Scientist: The target is nucleoside 2-deoxyribosyltransferase: MAIIYIAGPMTGLKDFNRDSFYLAELALKEQGHEVRNPACLPTDWTRYEDYVEVSLVMLGQCEAAVFLPGSDKSKGAQIEKDLAERSGIPDHSQLLADVWDALNVAYIANKGVA

The starting nanobody, numbered sequentially, is: QVQLVESGGGLVQPGGRLRLSCAASGFTFSNFLMQWYRQSPGTERELVAAIDEDGDEPDYGDSVKGRFTISRDNAKTTVYLEMNSLKPEDTATYYCSAAAGMRQYWGRGTQVTVSS

Predicted structure:
Amino acid sequence: MAIIYIAGPMTGLKDFNRDSFYLAELALKEQGHEVRNPACLPTDWTRYEDYVEVSLVMLGQCEAAVFLPGSDKSKGAQIEKDLAERSGIPDHSQLLADVWDALNVAYIANKGVA
Amino acid sequence: QVQLVESGGGLVQPGGRLRLSCAASGFTFSNFLMQWYRQSPGTERELVAAIDEDGDEPDYGDSVKGRFTISRDNAKTTVYLEMNSLKPEDTATYYCSAAAGMRQYWGRGTQVTVSS
Repeated sequence: MAIIYIAGPMTGLKDFNRDSFYLAELALKEQGHEVRNPACLPTDWTRYEDYVEVSLVMLGQCEAAVFLPGSDKSKGAQIEKDLAERSGIPDHSQLLADVWDALNVAYIANKGVA
Repeated sequence: QVQLVESGGGLVQPGGRLRLSCAASGFTFSNFLMQWYRQSPGTERELVAAIDEDGDEPDYGDSVKGRFTISRDNAKTTVYLEMNSLKPEDTATYYCSAAAGMRQYWGRGTQVTVSS
């Protein structure tokens, strides 16, 4: 059991890619982990920076992080990846192996362009 | 208050061109990914093009790749869509969108009609 942060692309995606975040959350909870999932935050905050600040606090509570498909092209996810690396928070994205194909399908569908 | 105002739509013949503009205000424009969507009656809203904050490597829908160009001018807080080689199937209401994380703003749209 670990506390795991879920990182991934949200900006410009259909419904902020939240279905991908919730699928990852379900998979991690079924494995017995606790999660910190930024997709659960309210969608009506007026300042983007407030989302960033809360997400960084969530990451700081975690013992590991997972990175959803498309994270390499997401500025928010790359900031979190850089911070996790400098803070000694390992990338455990292999925990999502059983749902990885479904996560890719969701990402492509939410992206809307090639 | 946030505003996205599209302009430049109209009626054009097949093979023609149009340039759409979207003037933005009420938010820090340079922190937002900008997008163009379109929607015809009876269909879902479709992503046409996207351009990140830095203007690097814009993305395009398959049906418009090679014909449309998205660009942005952060000093004028404006995003553009250059539409060339227009086809009747490009007929739609075109919407400007600004996104950062889970914040997304929408314009009211501008009509583009491609018809003989």

Colleague: Every structure and binding outcome here is predicted from a modeled interface, not measured.

Scientist: The first step is G101L in the binder's CDR3 loop, with no reliable starting pose to supply contacts. Is it expected to raise affinity, lower it or leave it alone?

Colleague: Lower it, by prediction, so the starting design remains the parent. The variant has no dependable pose either, so contacts offer no explanation.

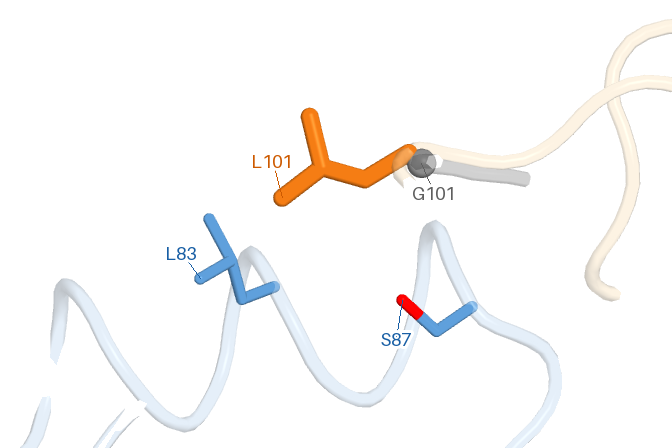
G101L near target L83 and S87, with the old binder laid onto the new pose, the old side chain gray, the new orange and target residues blue. In every panel, a dashed line is a polar contact in that particular model; the text counts only contacts that most of the models share.

Scientist: Binder M102, also in CDR3, has no known partners. Is it true that M102I binds more poorly than the parent?

Colleague: Yes, that is the prediction, and the change is dropped. The binder's placement stays too uncertain to say why.

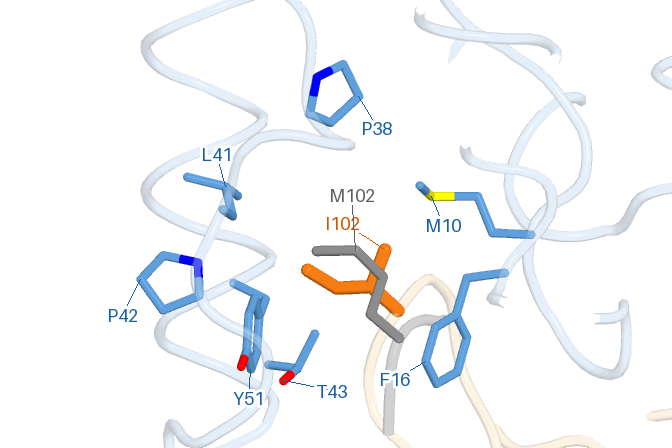
M102I with target residues including M10, F16, L41 and Y51.

Scientist: Will the target be bound less tightly after E53Q in CDR2, where the glutamate's contacts are also unknown?

Colleague: Yes, less tightly in the model, so glutamate stays. A negative charge is removed, but without a trustworthy pose its role is unclear.

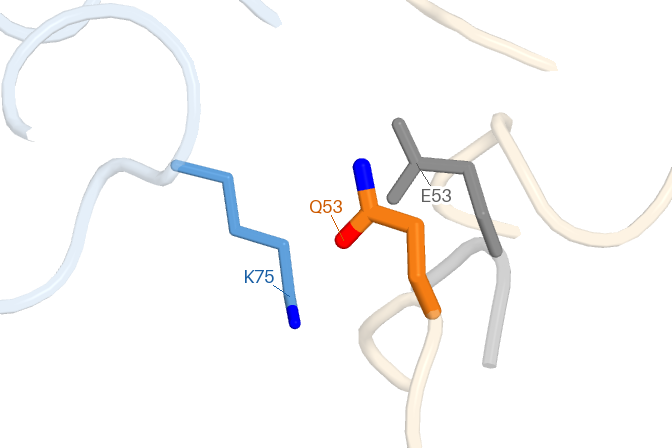
E53Q with target K75.

Scientist: Back in CDR3, A100 has no established contacts. Is A100Q neutral for binding?

Colleague: No, it is predicted to be highly beneficial, and this variant becomes the parent. A credible pose emerges, with Q100 against target Y48. The longer side chain may give that aromatic ring a better surface to rest on.

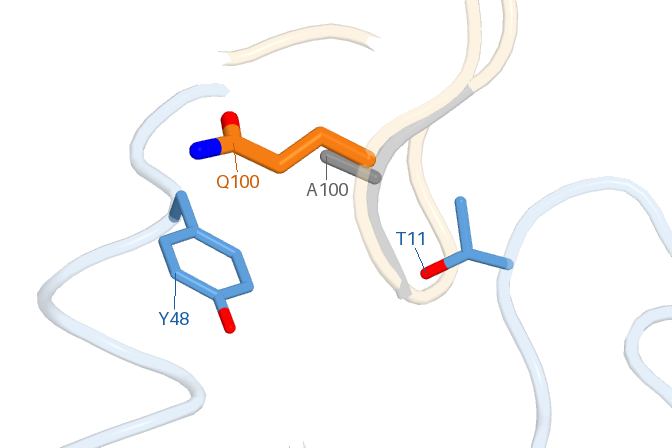
A100Q with target T11 and Y48.

Scientist: R103 in CDR3 hydrogen-bonds to the backbone of target T46 and lies against Y48 and Y51. How does R103Y compare with the parent?

Colleague: It is computed to bind far more weakly and is discarded. Tyrosine keeps the hydrogen bond and leans on T46, but loses both target tyrosines. Its rigid ring perhaps cannot follow arginine's path.

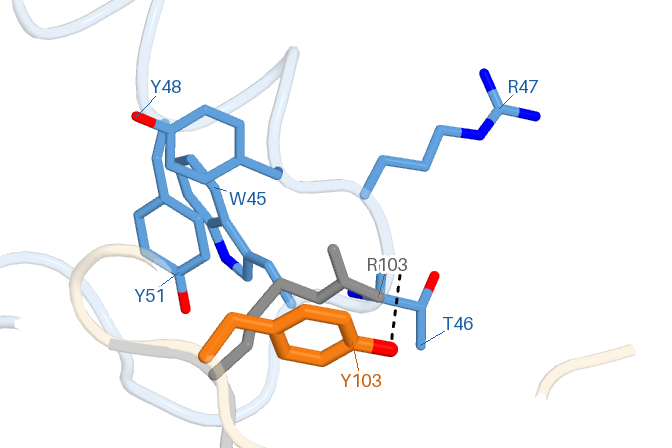
R103Y with target T46, Y48 and Y51.

Scientist: Binder Q100 rests on target Y48. Would you class Q100Y as enhancing, reducing or neutral?

Colleague: Strongly reducing for predicted affinity, so glutamine stays. The pose becomes uncertain, suggesting that a bulky ring fits poorly here, even beside an aromatic partner.

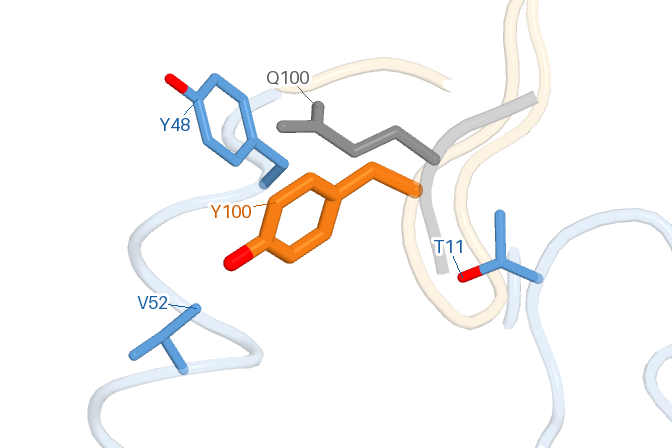
Q100Y with target T11, Y48 and V52.

Scientist: The backbone of binder G101 hydrogen-bonds to target T11. Is it fair to expect poorer binding from G101K?

Colleague: Yes, far poorer in the prediction, and the parent stands. No reliable pose remains. Lysine may bring a charge where it is costly to bury.

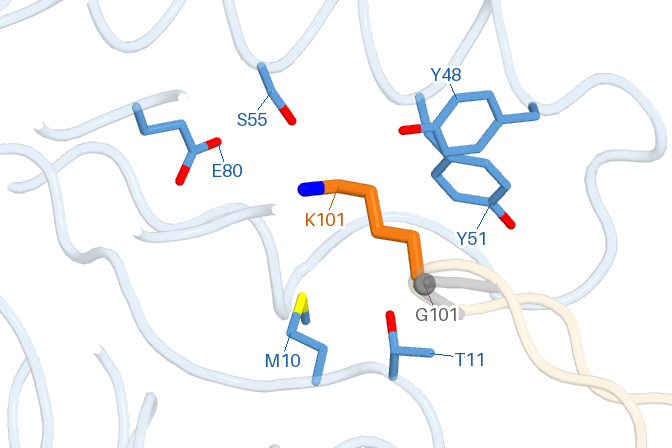
G101K with target residues including T11, Y48, Y51 and E80.

Scientist: L33 in CDR1 sits against target T11. Does L33G loosen the binder's hold?

Colleague: Yes, the modeled hold is much looser, so leucine is kept. The binder has no clear placement now, probably because glycine removes a supporting side chain and makes the backbone more flexible.

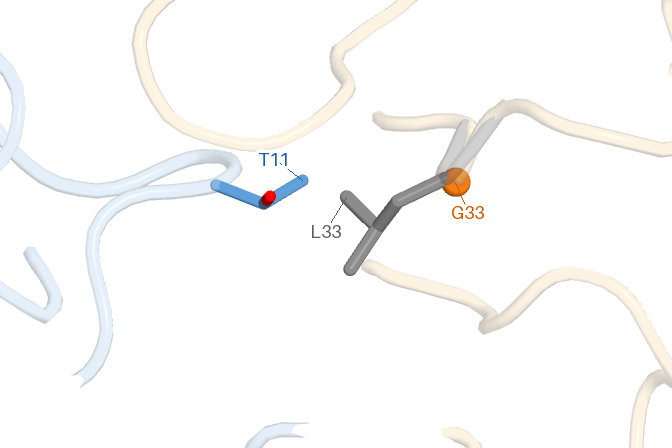
L33G with target T11, the variant laid onto the earlier design's pose.

Scientist: Y105 in CDR3 only grazes target T46. Is Y105A a neutral change?

Colleague: Yes, about neutral by prediction, and the parent is retained. Alanine has no lasting target contact, while binder L47 and D59 gain contact with target V113, and binder E53 with target K75. The ring seems to contribute little.

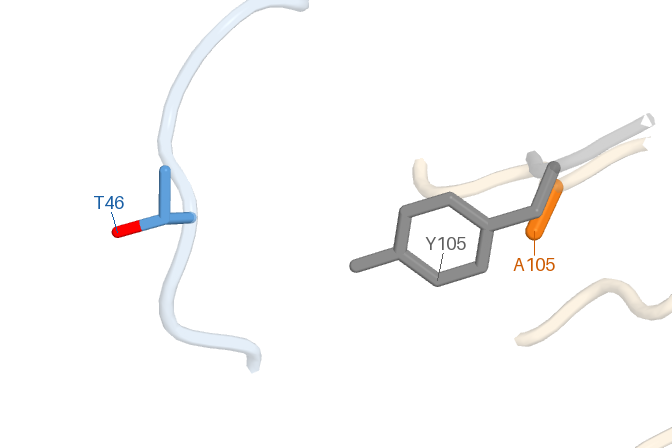
Y105A with target T46.

Scientist: A99 in CDR3 lightly brushes target T11 and G12. Describe how A99N binds relative to the parent.

Colleague: Much more weakly in the model, so it is set aside. The pose is no longer dependable. Alanine's light contact may mark a space too tight for a larger, polar group.

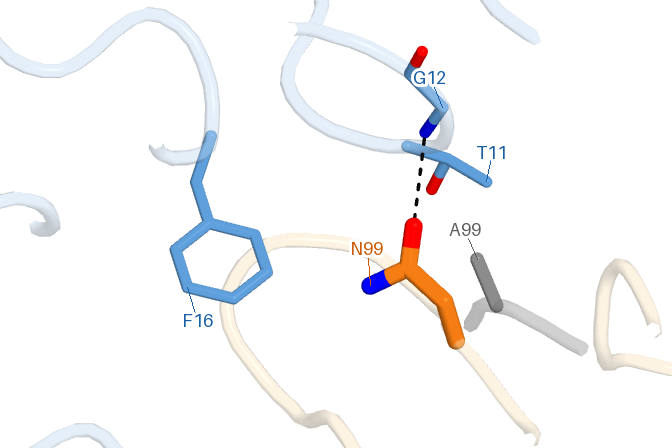
A99N with target T11, G12 and F16.

Scientist: Q100W replaces the binder glutamine lying against target Y48. Does it count as helpful, harmful or neutral?

Colleague: Very harmful to computed affinity, and it is not kept. As with tyrosine, no convincing pose survives, which again suggests that large rings do not suit this position.

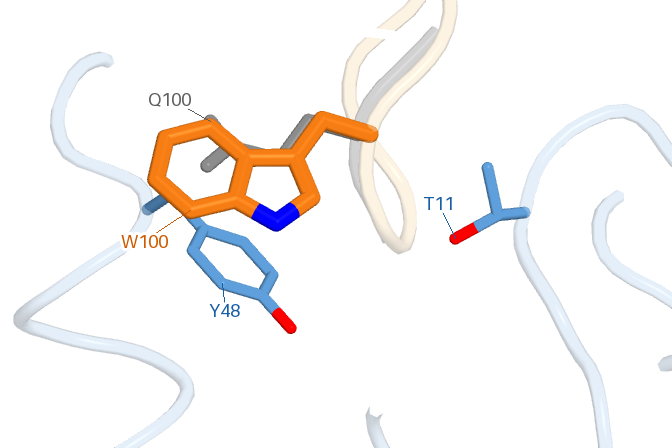
Q100W with target T11 and Y48.

Scientist: Take G101W, at the binder glycine whose backbone bonds to target T11. Would you agree with someone expecting weaker binding?

Colleague: Yes, predicted binding is far weaker, leaving the parent in place. The pose becomes unreliable, possibly because the double ring needs too much room.

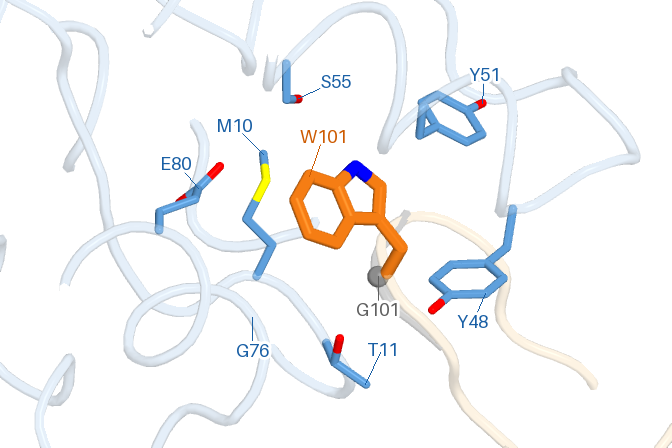
G101W with target residues including M10, T11, Y48 and Y51.

Scientist: G101H alters that same glycine, bonded to target T11. Will the target be held less tightly?

Colleague: No, more tightly, the model says, and G101H joins A100Q in the parent. Histidine preserves the backbone bond and adds packing against target Y48 and Y51, while binder framework residue L47 meets target V113. Its compact, polar ring, often uncharged, may fit where leucine, lysine and tryptophan do not, though leucine was tried in the starting design.

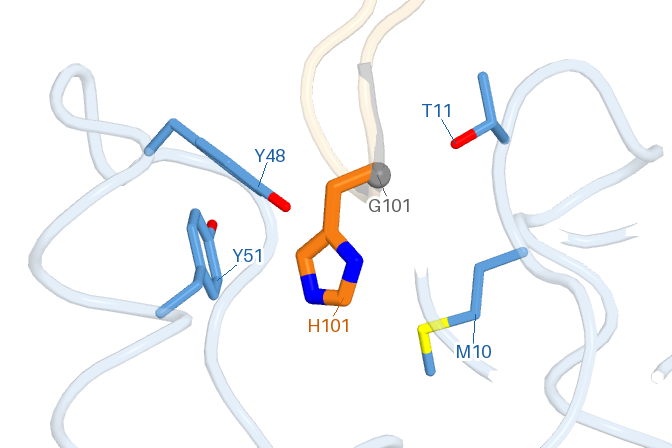
G101H with target M10, T11, Y48 and Y51.

Scientist: In this parent, binder R103 bonds to the backbone of target T46 and contacts T46 and Y51. Is R103I neutral?

Colleague: No, it brings a large predicted gain and is carried forward. Isoleucine gives up the hydrogen bond but nestles against target T46, R47, Y48 and Y51, and binder M102 now reaches target L41. A compact, branched hydrophobe apparently suits this patch better than arginine or tyrosine.

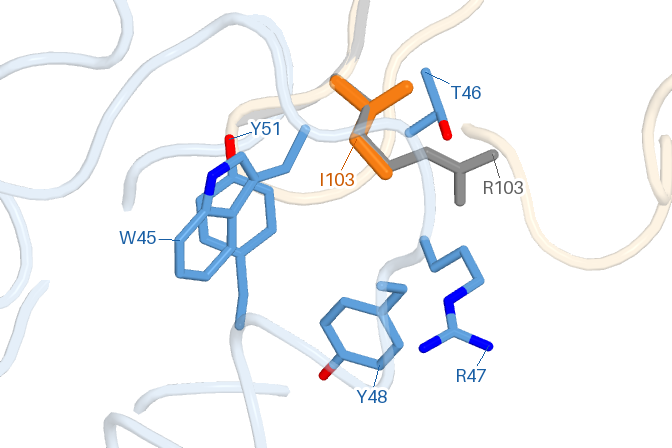
R103I with target T46, R47, Y48 and Y51.

Scientist: Binder M102 touches target M10, F16, L41 and Y51. How does binding with M102L compare?

Colleague: It is predicted to be weaker, so methionine stays. Leucine loses target L41 while keeping the others. Since isoleucine also fared worse earlier, this hydrophobic pocket may prefer a long, flexible, unbranched chain.

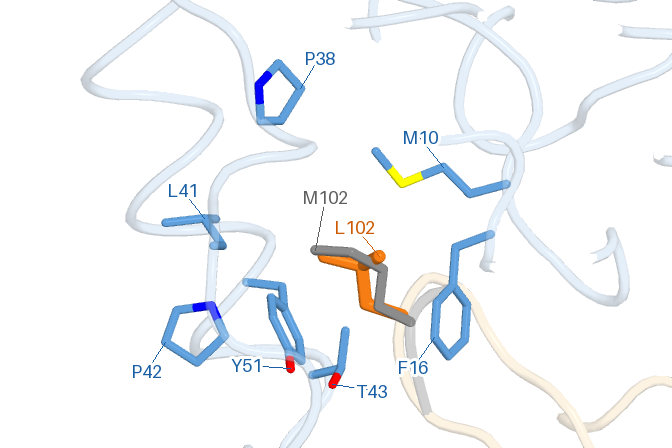
M102L with target residues including M10, F16, L41 and Y51.

Scientist: Q100A restores the binder's original alanine where glutamine meets target Y48. How would you classify its effect on affinity?

Colleague: As a large predicted reduction, so glutamine remains. Alanine still touches Y48. Binder Q35 loses its packing against target G12, yet binder N31, H101 and M102 gain contacts with target Y48, M10 and R18, respectively. These shifts do not readily explain so large a loss.

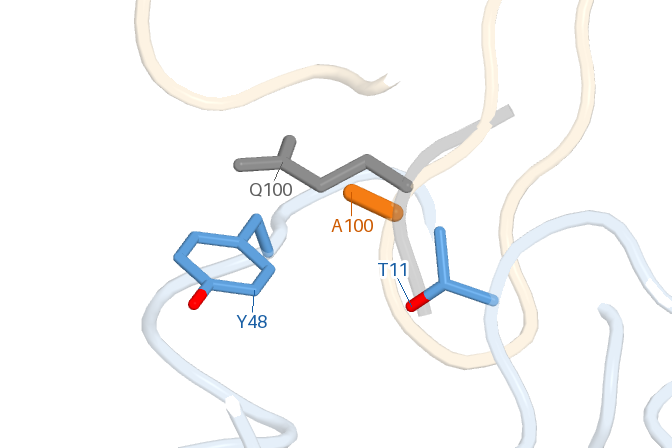
Q100A with target T11 and Y48.

Scientist: Which design is best overall?

Colleague: A100Q+G101H+R103I, which has a confidently modeled interface and is predicted to bind far better than the start: QVQLVESGGGLVQPGGRLRLSCAASGFTFSNFLMQWYRQSPGTERELVAAIDEDGDEPDYGDSVKGRFTISRDNAKTTVYLEMNSLKPEDTATYYCSAAQHMIQYWGRGTQVTVSS

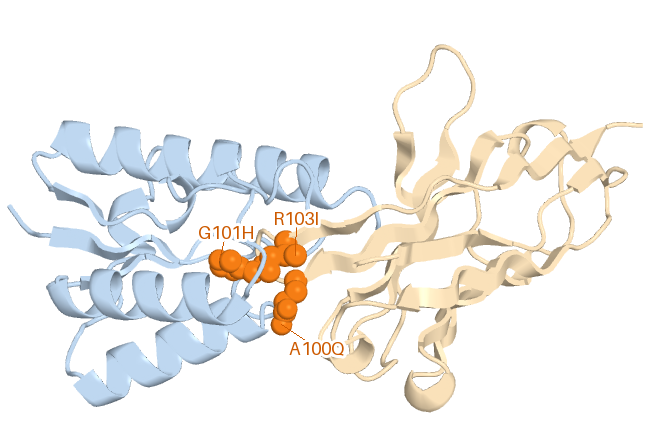
The whole final complex, with the target pale blue, the binder pale orange and the side chains of A100Q+G101H+R103I as orange spheres.

Scientist: What does this target want from a binder?

Colleague: The predictions favor a CDR3 fitted closely around target Y48 and Y51. That means glutamine at binder position 100, histidine at 101 with its backbone bonded to target T11, flexible methionine at 102 reaching the hydrophobic pocket, and compact, nonpolar isoleucine at 103. They also favor keeping the binder's small A99 and its L33.

Around that core, binder Q35 hydrogen-bonds to the backbone of target G12, and binder E53 and D54 form salt bridges with target K75. Binder L47 and D59 meet target V113, and binder Q104 meets target F16. Of these, only E53 was varied, before any reliable pose existed, so their importance is less certain.

The predictions argue against large aromatics or alanine at binder position 100, leucine, lysine or tryptophan at 101, branched chains at 102 and tyrosine at 103. They also discourage glycine at 33, glutamine at 53 and asparagine at 99. A light contact is no guarantee of freedom: binder Y105 tolerates trimming, whereas enlarging A99 carries a heavy predicted cost.